# A minibinder against Clostridium PolC

The binder covered a patch of PolC, the DNA polymerase III of Clostridium, formed by a short helix and the loops on either side. This surface mixed nonpolar side chains with charged and polar ones, and the 84-residue binder approached it mainly with its second and third helices.

Target sequence: MELRNRNFILVDTETTGFDEKKHQILEVGILVIKNMEVVAELEVKIKHREYTVTAKAMEANKINIPEHEKEALFEKEAAEKILEFLNKHKSENDEGYIVIGQNVQFDIKFLEEMFLRVYKIKEYRQAISYRSLDIMQLAMIKNIEGKINLEKQDLDSILKELEIEIPENRHRALADCYLEFEAMLALLNR

Starting binder: MLSEEKKKVIEEVIKLVEEAIEIVGDNYNKPSPIFERFDELKEEHPELADFLEEIQTESVLAFFGNDKEKLEEVKKKLEELLKQ

Modelled complex:
């Protein structure tokens, strides 16, 4: 199947730390993208019976765990909701979604560890292609080509270079997904 | 009875929790230097790493939950350990 006919998802996660084997997902944002347009969105808040956290990660995401848990699902229910959403919007090609994100391997590794823990990794891998598109790498290529001028490769630096306004709800998973999508479109037009 | 080295670590952790108590609830507080000291202590004292991780987790969650009372409880628990 031609690449332009594939379904894509853009994902972002908020986590308790930076080690996918020790730390946990708190929020998942997902955009389904067809023909370079967002056609569906999901946000899932995830709670845990016991947390392993770093202060750095919690300082970045600013999530108040007691308030967060009022709307959150445990990992198994969250995984089931994500799989239901992905299967609902799956293309007829059956090759699985190509994953887009900023430094996207970070999010992929956290998602894979969660799906392993809940014994749903096979279902996850049937829905998700091994291929991915990294917005950080796209920005680096455009910088090498001289199309943009980056000092750093983080999302805020990319947004500033592209003159995309950084909103107050930075570091909310679904909101960041939309910023990443806008950044990707802007980079593609450079 | 606690070793002298373990008592010194607990005393330092009490001071870290006290620092967190002083700034909890402020909208623009940046507590990561306080809690990053826990990471250093875990490396310096691997035999206490599980204990330090538990206290760090309780304290970080209480801090970002704006729960001063819970932080005071953590401090009190640590002080009781020094009395053993």
């Amino acid at each position: 199947m031609e690449l332009r006919n594939r379904n894509f998802i853009l994902v972002d996660t908020e986590t308790t730390g930076f080690d996918e084997k020790k730390h946990q997902i708190l929020e998942v944002g997902i955009l389904v993208i067809k023909n370079m347009e967002v056609v569906a969105e999901l946000e899932v808040k995830i709670k845990h019976r016991e947390y392993t956290v770093t202060a750095k990660a919690m300082e970045a995401n600013k999530i108040n765990i007691p308030e967060h848990e009022k709307e959150a699902l445990f990992e198994k229910e969250a995984a089931e909701k994500i799989l239901e959403f992905l299967n609902k919007h799956k293309s007829e090609n059956d090759e699985g979604y190509i994953v887009i994100g900023q430094n996207v391997q970070f999010d992929i590794k956290f998602l894979e560890e969660m799906f392993l823990r809940v014994y749903k990794i096979k279902e996850y891998r049937q829905a998700i292609s091994y291929r991915s598109l990294d917005i950080m790498q796209l920005a680096m290529i455009k910088n090498i080509e001289g199309k943009i001028n980056l000092e750093k490769q983080d999302l805020d630096s990319i947004l500033k270079e592209l003159e995309i306004e950084i909103p107050e709800n930075r570091h909310r998973a679904l909101a960041d997904c939309y910023l990443e999508f806008e950044a990707m479109l802007a980079l593609l037009n450079r | 009875m606690l070793s002298e080295e373990k008592k010194k670590v607990i005393e330092e952790v009490i001071k870290l929790v006290e620092e967190a108590i002083e700034i909890v609830g402020d909208n623009y507080n940046k507590p990561s230097p306080i809690f990053e000291r826990f990471d250093e202590l875990k490396e310096e004292h691997p035999e206490l790493a599980d204990f330090l991780e538990e206290i760090q987790t309780e304290s970080v969650l209480a801090f970002f939950g704006n729960d001063k009372e819970k932080l005071e409880e953590v401090k009190k628990k640590l002080e009781e350990l020094l009395k053993q």

Every structure and every change in binding described here was computed, and none was checked by measurement.

At the start, binder K30 and S32 met target E59, and binder F35 lay against target A55. On the binder's third helix, V60, L61 and F64 together covered target Y51, V53, A55, M58, E59 and I65.

## Y28S/E53D

Binder Y28 sat in a loop with no lasting target contact, while E53, on the third helix, grazed target T52 and V53. Predicted affinity rose, and this mutant became the best design so far. Neither new residue held a steady contact, so the interface did not explain the gain.

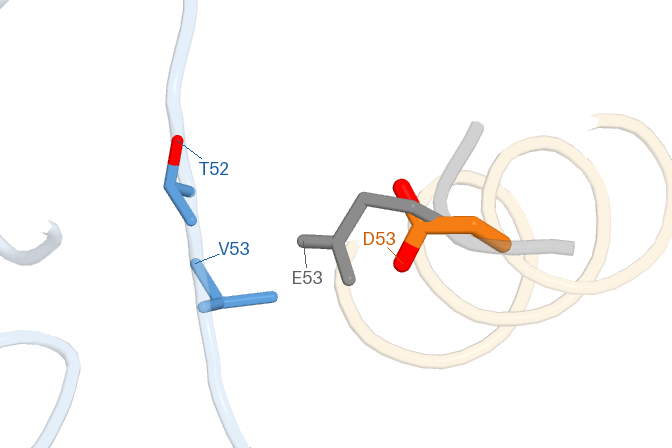
Binder E53D near target T52 and V53, with the old side chain gray, the new one orange and target residues blue. The close-ups each come from a single predicted structure, whose polar contacts are dashed; the description keeps to bonds found in a majority of the models.

## L61P

Binder L61 now rested on target V53. Proline here was predicted to weaken binding severely, and the mutant had no reliable docked structure. Proline lacks a backbone NH, so it probably disturbed the helix as well as removing a nonpolar contact.

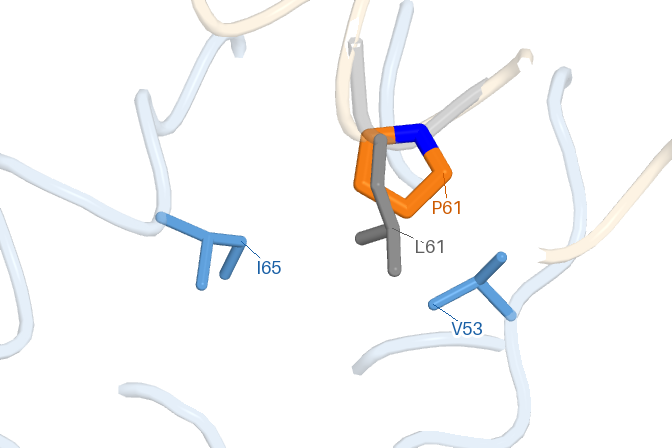
L61P laid onto the earlier design's pose, beside target V53 and I65.

## K30I/E36D/L61M

Binder K30 lay against target E59, E36 formed a salt bridge with target K56, and L61 touched target V53. Predicted affinity fell, and the binder's placement became uncertain. Losing a positive charge, shortening an acid or reshaping the nonpolar contact could each have contributed.

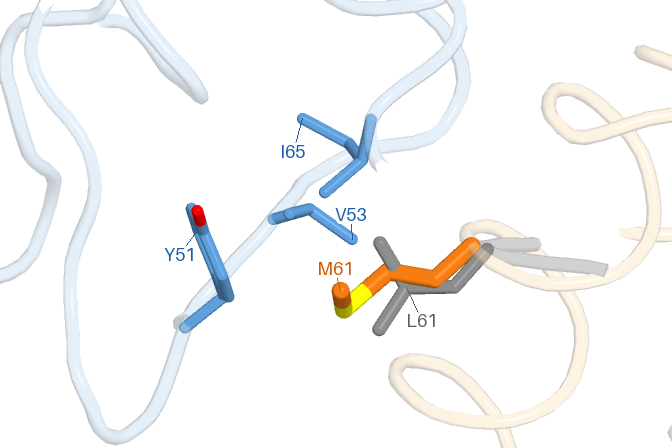
L61M with target Y51, V53 and I65.

## S32Y/G65M

Binder S32 hydrogen-bonded to target E59, and G65 only brushed target N64 and P66. The pair was predicted to be harmless but no improvement, and was not kept. Y32 spread over target A55, K56 and E59, with a backbone hydrogen bond to E59, and M65 reached target I65. These gains may have been offset, since binder E36 lost its salt bridge and V60 left target M58.

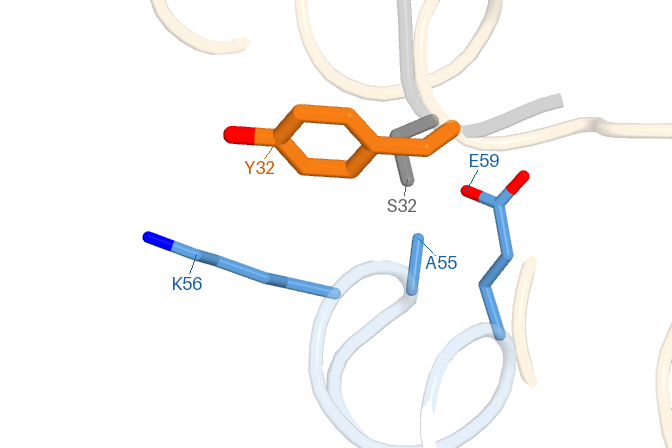
S32Y with target A55, K56 and E59.

## L61A/N66T

Binder L61 covered target V53, while N66, in a loop, just reached target N64. Predicted affinity decreased sharply, and no convincing complex emerged. Alanine may have been too short to replace leucine's contact, although the threonine could share the blame.

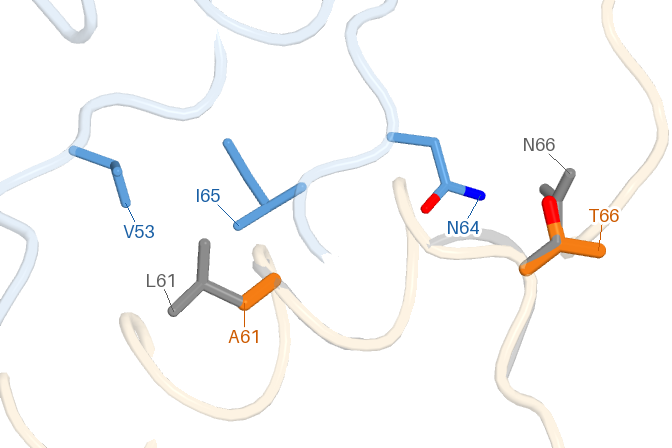
L61A/N66T laid onto the earlier design's pose, near target V53, N64 and I65.

## T57V

Binder T57, on the third helix, lightly touched target Y51 and V53. Predicted affinity stayed about level, so threonine was retained. The similarly shaped valine made the same glancing contacts, suggesting that the hydroxyl mattered little.

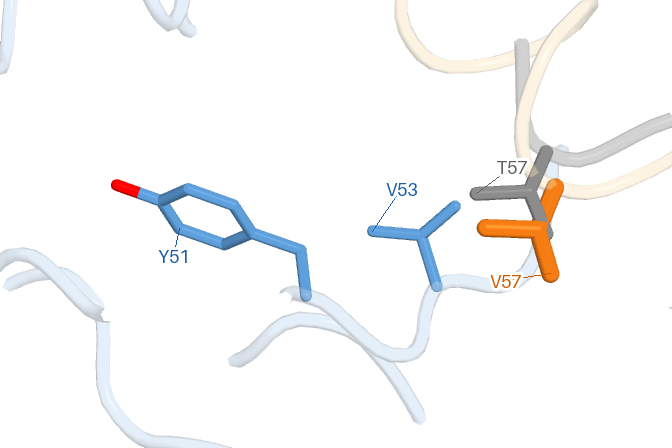
T57V with target Y51 and V53.

## K30D/E36L/L61I

These substitutions replaced binder K30 at target E59, the E36 salt bridge to target K56, and L61 at target V53. Together they were predicted to diminish binding greatly, leaving no dependable pose. Aspartate could have repelled target E59, leucine could not form the salt bridge, and isoleucine branches closer to the backbone than leucine does. Their effects could not be separated.

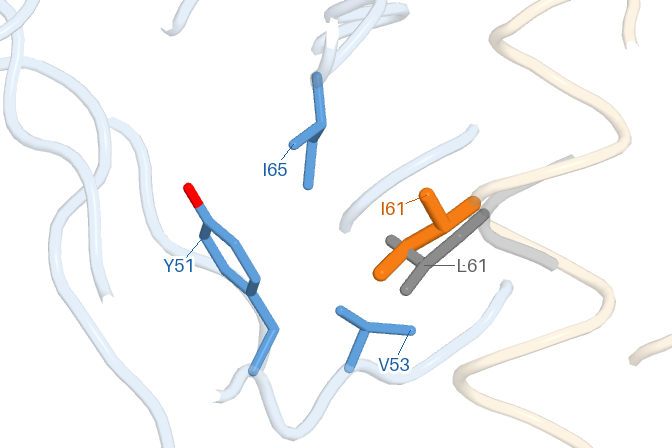
L61I with target Y51, V53 and I65.

## D53E

Binder D53 had no persistent target contact. Restoring glutamate left predicted affinity essentially unchanged, and aspartate stayed. The longer side chain merely skimmed target T52. This pointed to Y28S as the source of the first mutant's gain, for reasons the contacts did not reveal.

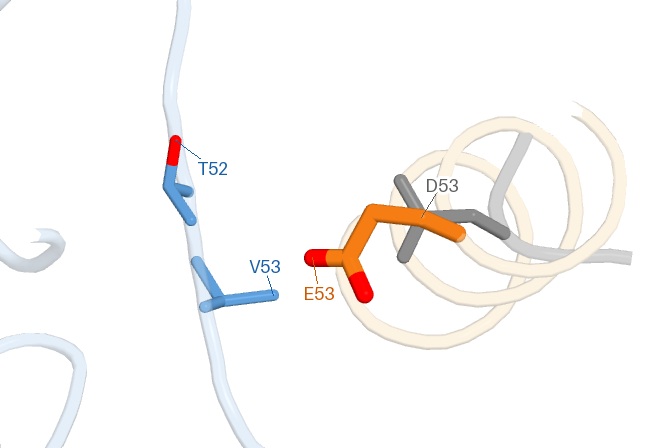
D53E with target T52 and V53.

## V24I/P31A/D53E

Binder V24, in a loop, and D53 made no steady target contacts, whereas P31, early in the second helix, lay against target E59. The combination was predicted to be very harmful, and its binding mode was unresolved. Because D53E alone had been neutral, suspicion fell on the other substitutions, which may have altered the region leading into that helix.

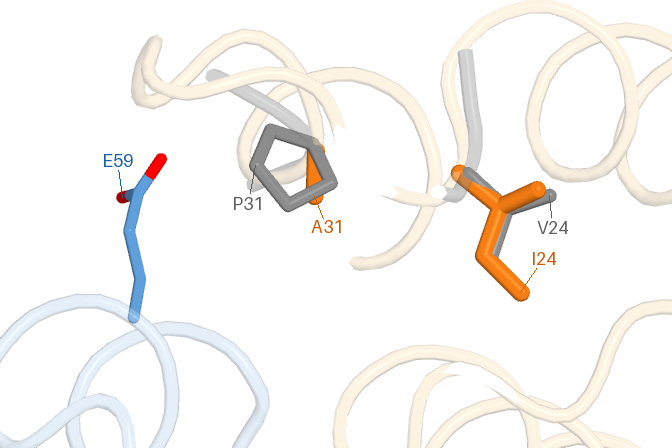
P31A and V24I laid onto the earlier design's pose, with target E59.

## K30Y

Binder K30 leaned on target E59. With tyrosine there, predicted affinity fell steeply and the binder could not be placed with confidence. Lysine's flexibility and positive charge probably suited this acidic neighbor, consistent with the poor showing of the mutants containing I30 and D30.

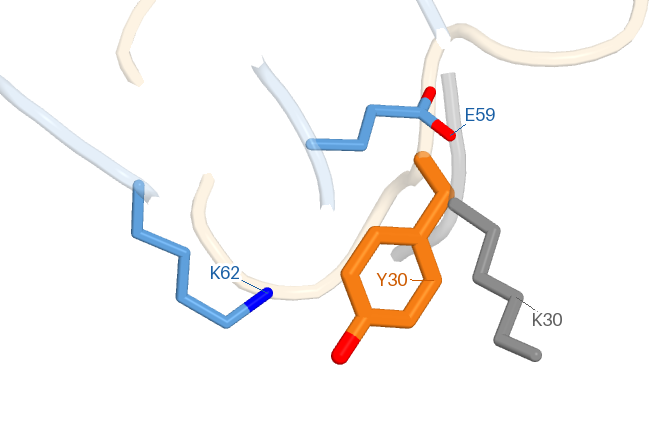
K30Y with target E59 and K62.

## E36Y/T57I/G65D

Binder E36 paired with target K56, T57 grazed target Y51 and V53, and G65 grazed target N64 and P66. A large decrease in affinity was predicted, with no trustworthy pose. Tyrosine could not preserve the salt bridge, but added bulk at 57 or charge at 65 might also have interfered.

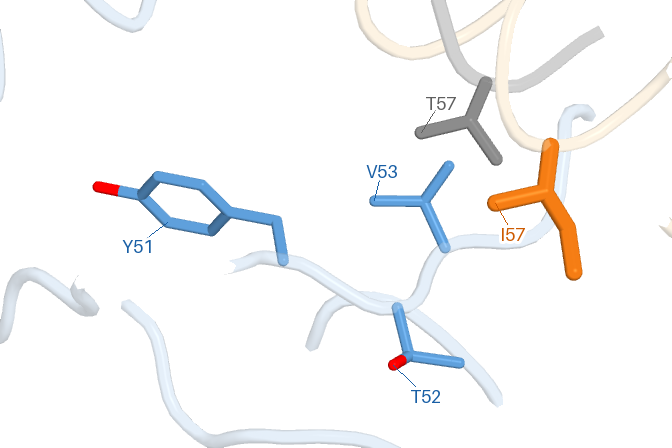
T57I with target Y51, T52 and V53.

## F64Y

Binder F64, late in the third helix, lay across target M58 and E59. Adding a hydroxyl was predicted to strengthen binding, and this mutant became the best design so far. Y64 kept both contacts, reached target K62, hydrogen-bonded to target E59 and formed a backbone-to-backbone hydrogen bond with target I65. A ring bearing a donor seemed to suit this partly polar surface.

The pose also shifted. Binder F35 moved from target A55 to E59, Q56 settled on target A55 and T57 on target V53, while K30 and P31 no longer packed against target E59.

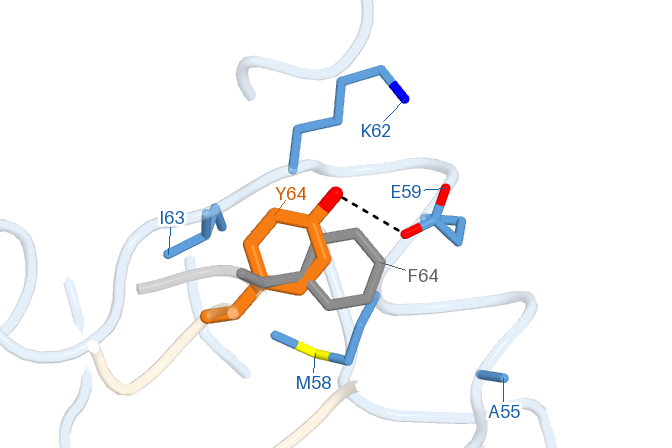
F64Y with target A55, M58, E59, K62 and I63.

## S32T/Q56L/L61A

Binder S32 hydrogen-bonded to target E59 and K62, Q56 covered target A55, and L61 covered target V53. Predicted affinity dropped heavily, and the model gave no settled complex. L61A had now appeared in another poor mutant, though again with other changes that could have been responsible.

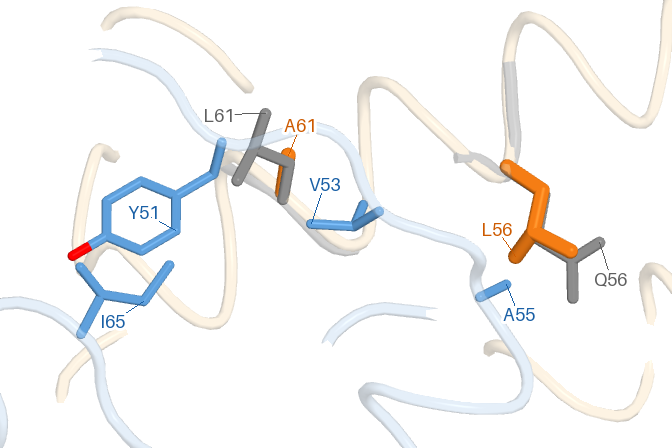
L61A and Q56L laid onto the earlier design's pose, with target Y51, V53, A55 and I65.

## P31S

Binder P31 now made only faint contact with target E59. Serine was predicted to boost binding and was carried forward. S31 hydrogen-bonded to target E59, and binder S32 added a backbone hydrogen bond to the same residue, although V60 lost contact with target M58. The likely advantage was a small donor beside the carboxylate, which neither proline nor the earlier alanine side chain could supply.

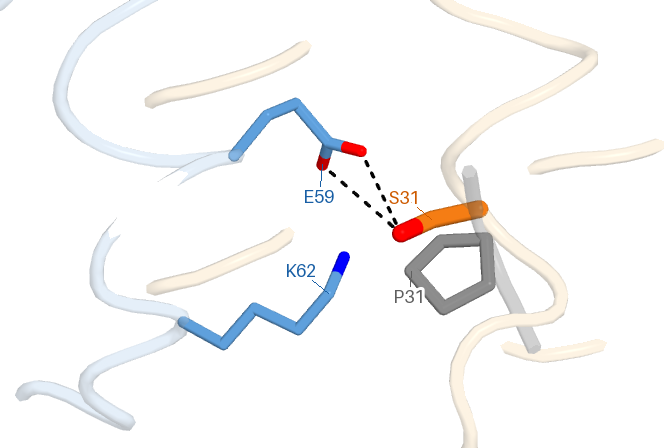
P31S with target E59 and K62.

## S32D/F35M/N66L

Binder S32 hydrogen-bonded to target E59 and K62, F35 pressed on target E59, and N66 hydrogen-bonded to target N64 while touching P66. This mutant was predicted to weaken binding markedly, and its docking was unreliable. Placing aspartate beside target E59 was a plausible cause, but an aromatic ring and a polar amide were removed too.

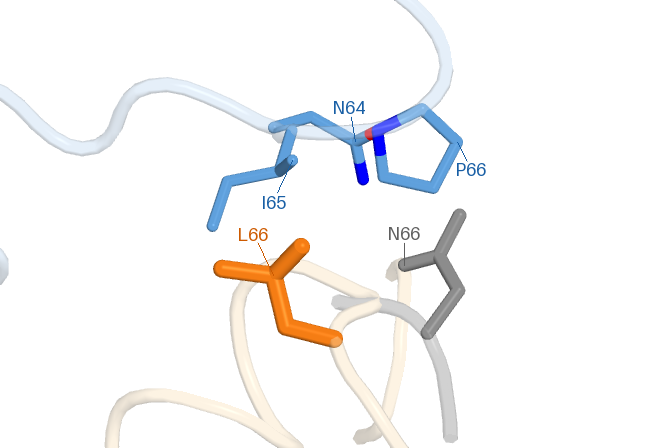
N66L laid onto the earlier design's pose, with target N64, I65 and P66.

## Y64W/N66Y

Binder Y64 spanned target M58, E59 and K62, with hydrogen bonds to target E59 and I65, while binder N66 met target N64 and P66. Enlarging both side chains brought a steep fall in predicted affinity and no credible pose. The larger rings may not have fitted the existing interface.

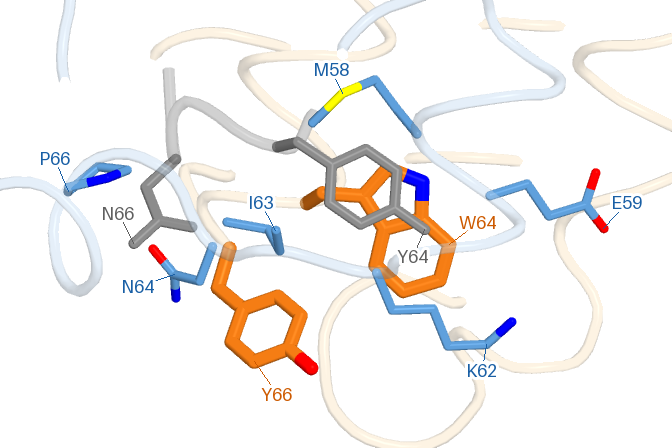
Y64W/N66Y with target M58, E59, K62, I63, N64 and P66.

## V60A/Y64W/N66Y

The same pair of substitutions was joined by one at binder V60, which rested on target A55 one helical turn from position 64. Predicted affinity increased over the best design so far, and all three substitutions were kept. A60 still touched target A55, W64 preserved tyrosine's contacts and hydrogen bonds, and Y66 lay against target N64 and P66. Binder F35 regained target A55, while S32 lost its side-chain hydrogen bond to target E59.

Only V60A distinguished this mutant from the previous one, so the smaller residue probably made room for the larger rings, particularly the nearby tryptophan. V60A was never tried alone.

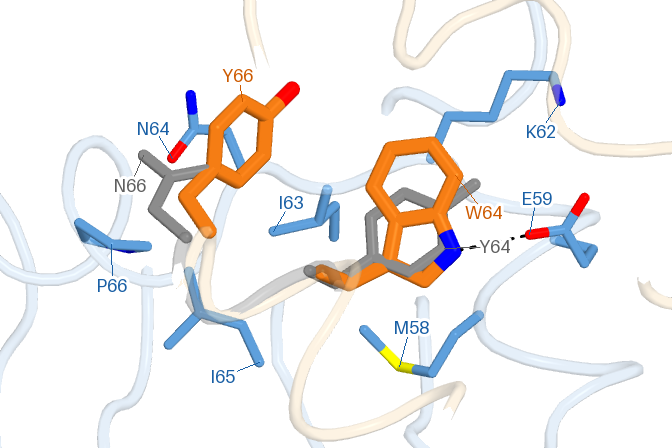
Y64W/N66Y with target M58, E59, K62, I63, N64, I65 and P66.

## Q56I

Binder Q56, on the third helix, lay over target A55. Isoleucine was predicted to be strongly harmful and was not adopted. I56 touched target T54 and A55, but the pose shifted. Binder D39 gained packing and a hydrogen bond at target A55, and S32 traded its backbone hydrogen bond to target E59 for a side-chain one. Meanwhile, binder A60 left target A55 and F35 left target E59. The branched side chain may have displaced packing worth more than the new contacts.

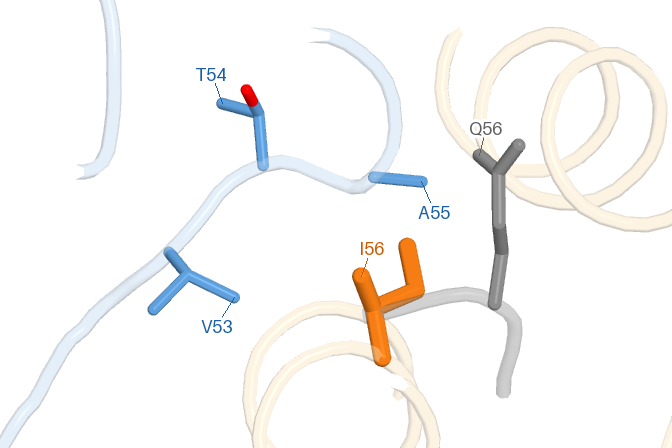
Q56I with target V53, T54 and A55.

## The final design

The best design overall was the V60A/Y64W/N66Y mutant, which differed from the start by Y28S/P31S/E53D/V60A/F64W/N66Y. Its interface was modelled with confidence, and its predicted binding was far stronger than that of the starting binder.

Final binder: MLSEEKKKVIEEVIKLVEEAIEIVGDNSNKSSPIFERFDELKEEHPELADFLDEIQTESALAFWGYDKEKLEEVKKKLEELLKQ

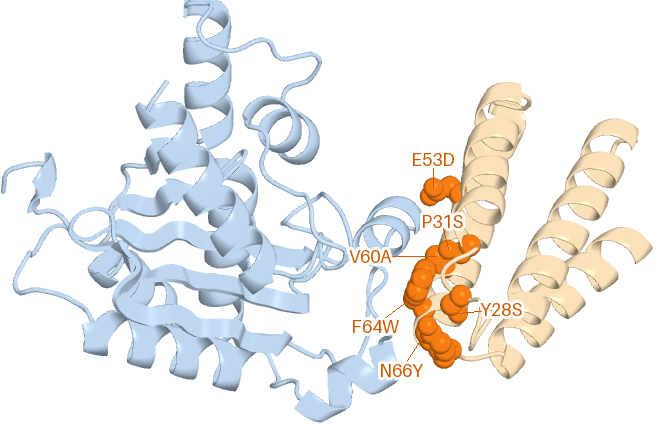
The final complex, with the target pale blue, the binder pale orange and side chains that differ from the start as orange spheres.

## What this target wants

The predictions favored hydrogen-bond donors around target E59: serine at binder position 31, the backbone at 32, and an aromatic donor at 64 that also covered target M58 and K62. Tryptophan at 64 with tyrosine at 66, the latter over target N64 and P66, was favored only alongside a small alanine at 60.

Target A55 was covered by binder F35, Q56 and A60, and target V53 by binder T57 and L61. Leucine at 61 appeared worth keeping, since every mutant that replaced it fared worse, although only proline was tested alone. Away from the contacts, serine was favored over tyrosine at 28.

The predictions argued against proline at 61, isoleucine at 56 and, at least in the earlier pose, tyrosine at 30. Less directly, they discouraged placing acids beside target E59 or adding large rings without making room for them.